User: What chemical problem does this site pose for a nanobody? The target is a Toprim domain-containing protein from the TACK group, possibly just one domain of it.

Target sequence: MSTNLEKRLEKILQLLDRLATESAKGIPIIVEGKNDINALHKLNVMGDIIQAKSSGKSFLDVLSEVERRKKRKVILLMDFDRRGKEWTNRLAQRLEKMRINPNLLFWKELLGLVGRNVKDIEGLATYLETLRKN

Starting nanobody, numbered sequentially along the chain: QVQLQESGGGLVQPGGSLRLSCAASGFTFSVFMDSWVRQAPGEGREWVSSIDNDDGSTYYADSVKGRFTIARDNVKNTLYLLMDSLKSDDTAVYYCARVGRYGVILGSSWGQGTQVTVSS

Advisor: The site's helices and loops mix nonpolar side chains with charged and polar ones, so a binder has to cover the former while leaving the latter access to water or a hydrogen-bond partner. All structures and outcomes here are computed, with rankings drawn from predicted interface scores and not from measured affinities.

User: What does Ser35Asp/Val104Ile do to the starting design, our first template?

Advisor: It ranks far worse. In the template, Ser35 in CDR1 grazes target Ala24, and Val104 in CDR3 rests against target Leu13 and Leu43. The variant has no reliable pose. Burying a charge at position 35 may be costly, but the two effects cannot be separated.

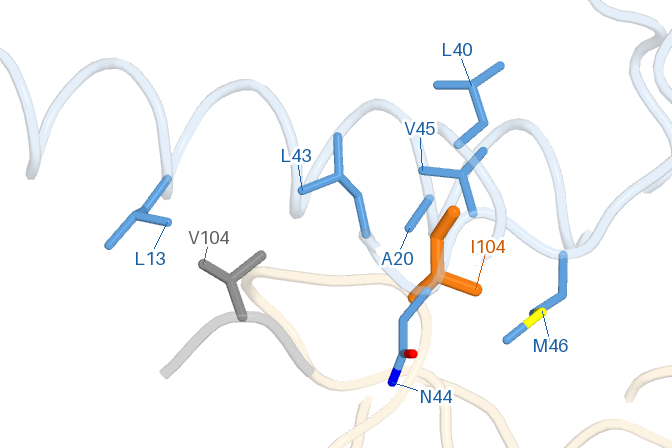
Val104Ile is overlaid on the template's pose near target Leu13 and Leu43, with the old side chain gray, the new one orange and target residues blue. These views use one predicted model apiece and draw its polar contacts as dashes; some don't hold up in repeat predictions, and the text doesn't count them.

User: What about Val31Ser/Ile105Leu?

Advisor: Predicted affinity rises, and this becomes the template. Position 31 in CDR1 has no stable contact either way. In CDR3, Leu105 keeps isoleucine's contact with target Leu13 and also reaches target Arg132, perhaps because it branches farther from the backbone. The gain comes even though binder Arg101 loses its packing and salt bridge with target Asp17, and binder Ser108 its hydrogen bond to target Asn44.

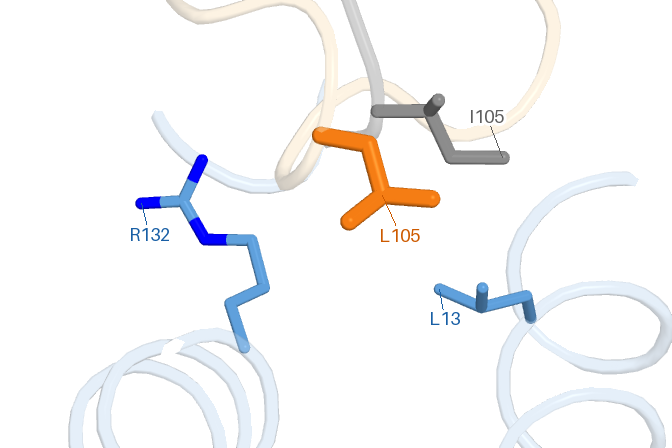
Ile105Leu is shown with target Leu13 and Arg132.

User: How does Met33Ile/Tyr102Ser fare?

Advisor: It is inferior by the score. Met33 in CDR1 lies across target Thr21, Ala24 and Lys25, and the shorter isoleucine misses Thr21. In CDR3, Ser102 gives up tyrosine's packing against target Leu13 and only brushes target Asp17. Either loss could account for the result.

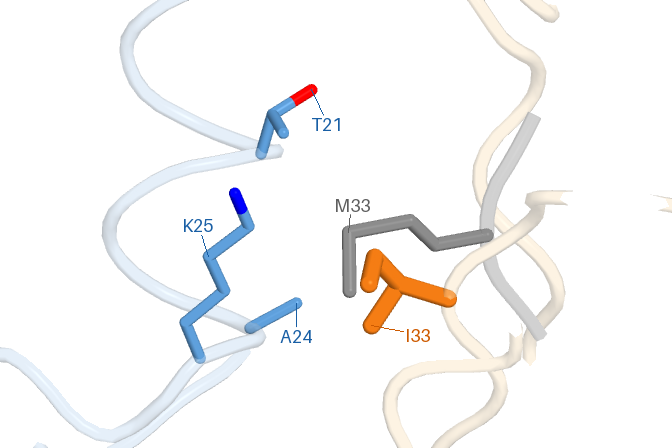
Met33Ile is shown with target Thr21, Ala24 and Lys25.

User: And Gly100Asp/Ser108Pro, both in CDR3?

Advisor: Predicted affinity falls sharply. The template's Gly100 backbone hydrogen-bonds to target Asn44, while its Ser108 skims target His41 and Lys42. The variant cannot be placed with confidence. A carboxylate near target Asp17 may be repelled, and proline may distort the loop.

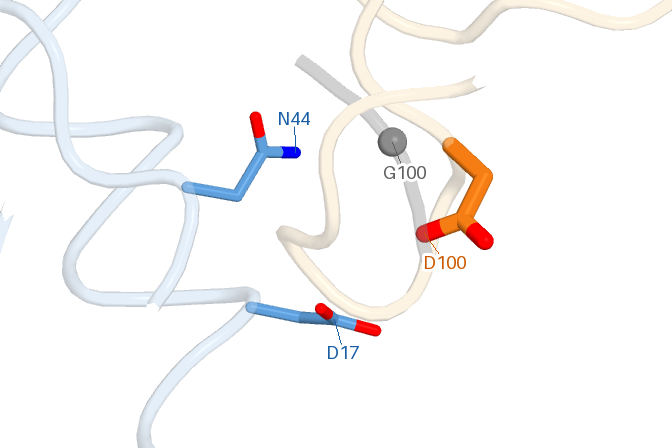
Gly100Asp is overlaid on the template's pose beside target Asp17 and Asn44.

User: What happens with Val99Gln/Leu105Pro?

Advisor: It is predicted to bind far worse. In the template's CDR3, Val99 meets target Ala20, and Leu105 meets target Leu13 and Arg132. No dependable pose emerges for the variant. Plausibly, a polar amide suits the alanine surface poorly, while proline shortens the side chain's reach and restricts the backbone.

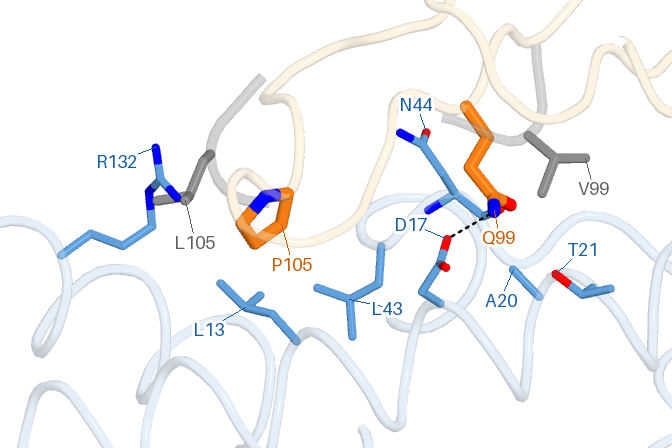
Val99Gln/Leu105Pro is shown with target Leu13, Ala20 and Arg132.

User: How about Gly100Asn/Tyr102Trp?

Advisor: The modelled interface deteriorates. Trp102 retains target Leu13, adds target Glu10 and makes a backbone hydrogen bond to target Asp17. However, Asn100 loses glycine's bond to target Asn44, and binder Leu105 leaves target Arg132. The larger ring apparently does not compensate.

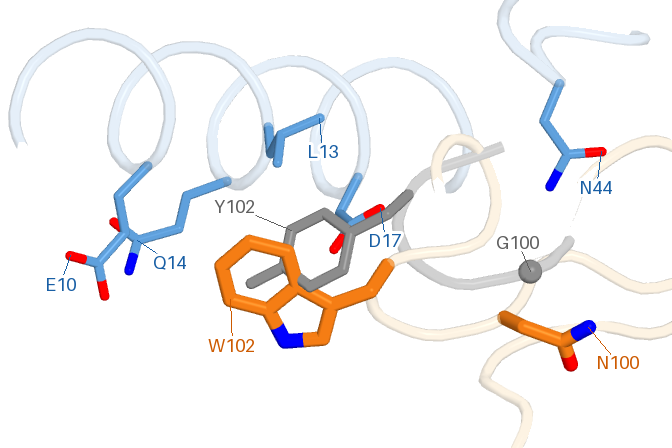
Gly100Asn/Tyr102Trp is shown with target Glu10, Leu13, Asp17 and Asn44.

User: Where does Tyr102Phe/Val104Pro land?

Advisor: It ranks worse. Phe102 keeps target Leu13, adding target Gln14 and a backbone hydrogen bond to target Asp17. Pro104 touches target Leu13 and Leu43, where this template's valine touches Leu43 and Leu128. Binder Met33 loses target Lys25. These mixed changes do not clearly explain the decline.

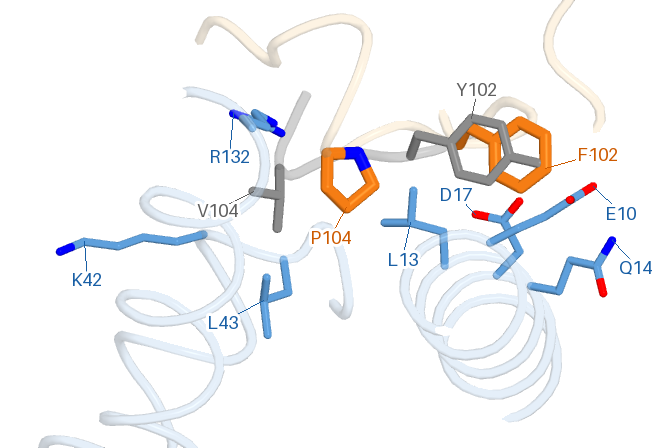
Tyr102Phe/Val104Pro is shown with target Leu13, Gln14, Asp17 and Leu43.

User: And Ser50Thr/Arg101Leu?

Advisor: The ranking is essentially unchanged, so the template stays. In CDR2, Thr50 preserves serine's packing against target Ala24 and the hydrogen bond to its backbone, consistent with both having a hydroxyl. In CDR3, Arg101 only grazes target Asp17, whereas Leu101 bonds to it through the backbone and nestles against target Leu13, Leu16 and Leu43. Binder Leu105 loses target Arg132, possibly offsetting those gains.

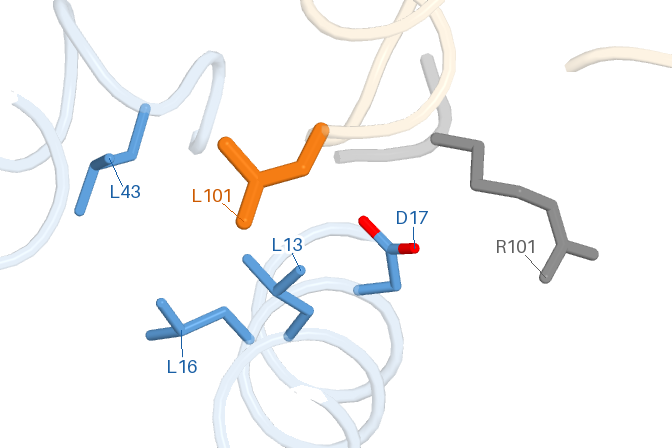
Arg101Leu is shown with target Leu13, Leu16, Asp17 and Leu43.

User: What does Asp34Met/Val99Ile do?

Advisor: The modelled interface improves greatly, and both mutations enter the template. Ile99, one carbon larger than valine, covers target Ala24 as well as Ala20. Position 34 in CDR1 makes no lasting target contact before or after. It usually points into the nanobody core, where methionine should fit better than a charged aspartate. Either mutation, or both, may supply the gain.

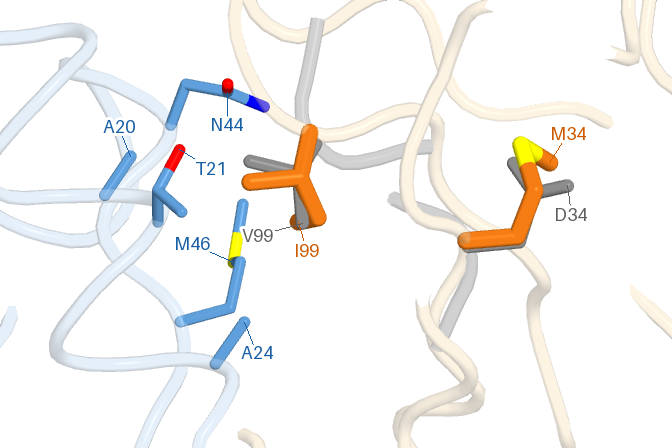
Asp34Met/Val99Ile is shown with target Ala20, Thr21 and Ala24.

User: How does Ile99His/Tyr102Pro compare with that template?

Advisor: It is far inferior by the score. His99 holds target Ala24 but loses Ala20. Pro102 forfeits tyrosine's packing against target Leu13 and Gln14 and its backbone bond to target Asp17, possibly because proline has no amide hydrogen. Binder Gly100 also loses its bond to target Asn44.

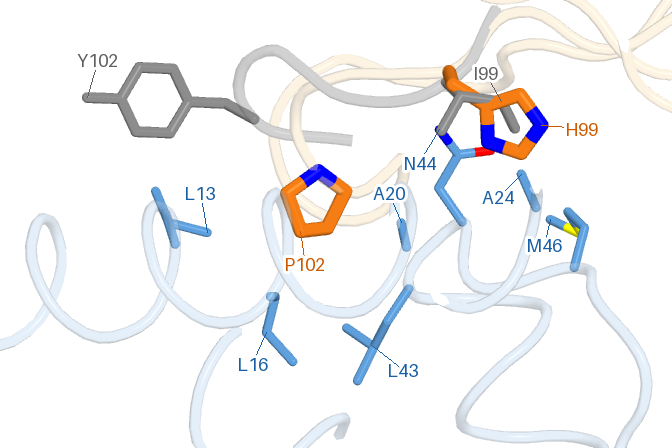
Ile99His/Tyr102Pro is shown with target Leu13, Ala20, Ala24 and Asn44.

User: What about Met33Ile/Val104Asp?

Advisor: Predicted affinity falls steeply. Ile33 keeps target Lys25 but loses Thr21 and Ala24. Asp104 has no consistent contact where valine meets target Leu13 and Leu43, suggesting that charge is unwelcome on those leucines. Binder Trp47 gains target Asp48, but binder Gly100 no longer bonds to target Asn44.

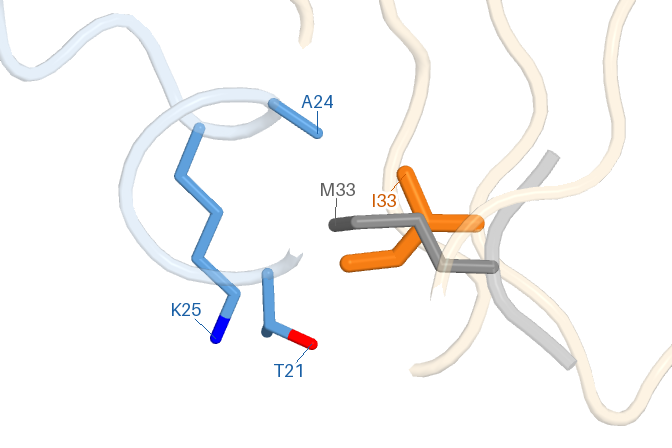
Met33Ile is shown beside target Thr21, Ala24 and Lys25.

User: And Ile99His/Val104Leu?

Advisor: This variant ranks far worse, and its pose shifts. His99 leaves target Ala20 and Ala24, only skimming Asn44 and Met46. Leu104 keeps target Leu43 but trades Leu13 for Asn44. Binder Met33, Val37 and Gly100 lose their links to target Thr21, Met46 and Asn44, respectively. Both His99 variants fare badly, hinting that a polar ring fits poorly, though neither isolates it.

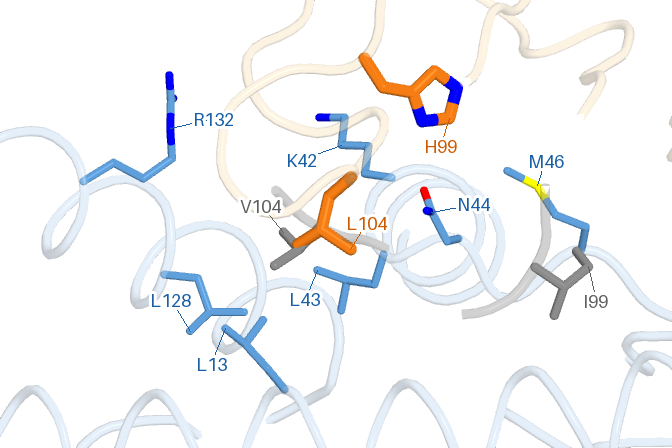
Ile99His/Val104Leu is shown with target Leu13, Leu43, Asn44 and Met46.

User: What comes of Gly100Asn/Tyr102Gly?

Advisor: It is predicted to bind worse. Asn100 again lacks the backbone bond to target Asn44. Gly102 loses tyrosine's packing against target Leu13 and Gln14, along with the bond to target Asp17. Its flexibility may also loosen the loop.

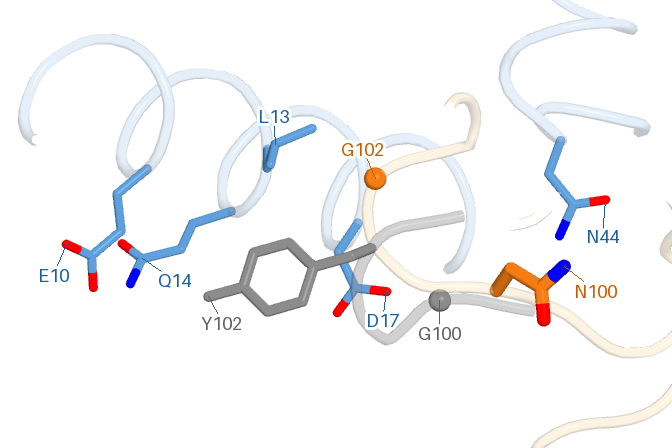
Gly100Asn/Tyr102Gly is shown with target Leu13, Gln14, Asp17 and Asn44.

User: How does Ser50Leu/Ser108Gln do?

Advisor: The modelled interface deteriorates severely. The template's Ser50 hydrogen-bonds to the backbone of target Ala24, while its Ser108 lightly touches target Lys42. The variant gives no trustworthy pose. Leucine lacks the hydroxyl that serine and threonine share and may crowd Ala24, although Gln108 could contribute too.

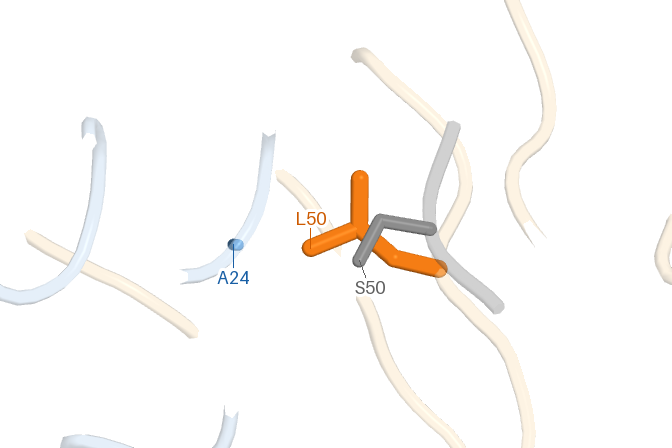
Ser50Leu is shown with target Ala24.

User: And Ile99Leu/Gly100Gln?

Advisor: It ranks far worse. Leu99 retains target Ala24 but misses Ala20, so shape may matter as well as hydrophobicity. Gln100 loses the backbone bond to target Asn44. Binder Met33 also leaves target Thr21, and binder Arg101 loses its backbone bond to target Asp17.

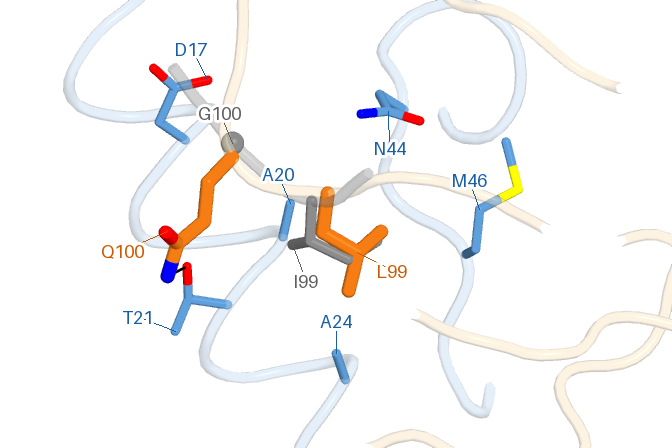
Ile99Leu/Gly100Gln is shown with target Asp17, Ala20, Ala24 and Asn44.

User: Which design ranks best overall?

Advisor: The one carrying Val31Ser/Asp34Met/Val99Ile/Ile105Leu. It is predicted to bind far better than the start, with a confidently modelled interface.

Its sequence: QVQLQESGGGLVQPGGSLRLSCAASGFTFSSFMMSWVRQAPGEGREWVSSIDNDDGSTYYADSVKGRFTIARDNVKNTLYLLMDSLKSDDTAVYYCARIGRYGVLLGSSWGQGTQVTVSS

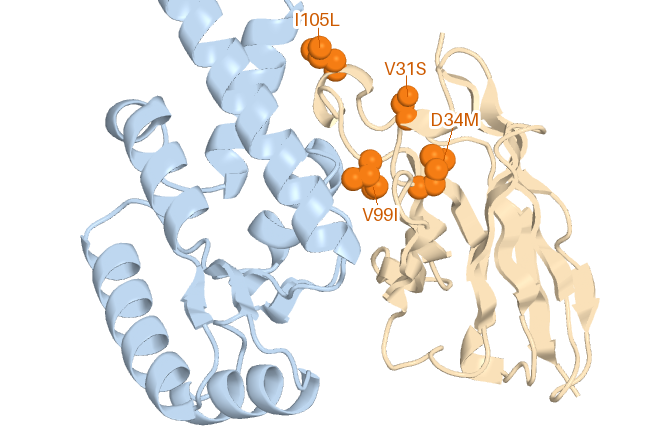
The final complex shows the target pale blue and the binder pale orange, with side chains that differ from the start as orange spheres.

User: What does this target want from a binder?

Advisor: The predictions favor nonpolar side chains of particular shapes. Binder Ile99 covers target Ala20 and Ala24, and binder Met33 spans target Thr21, Ala24 and Lys25. Binder Tyr102, Val104 and Leu105 gather around target Leu13, while framework Val37, Trp47 and Trp110 meet target Met46.

The favored hydrogen bonds mostly use the binder's backbone, from Gly100 to target Asn44 and from residues 101 to 103 to target Asp17. A small hydroxyl side chain suits binder position 50, and methionine at 34 may support the fold.

Because the mutations come in pairs, individual effects remain inferences. Still, the predictions favor keeping glycine at 100 and avoiding polar residues or leucine at 99, isoleucine at 33, a negative charge at 104, small residues at 102, bulk at 50 and proline within CDR3.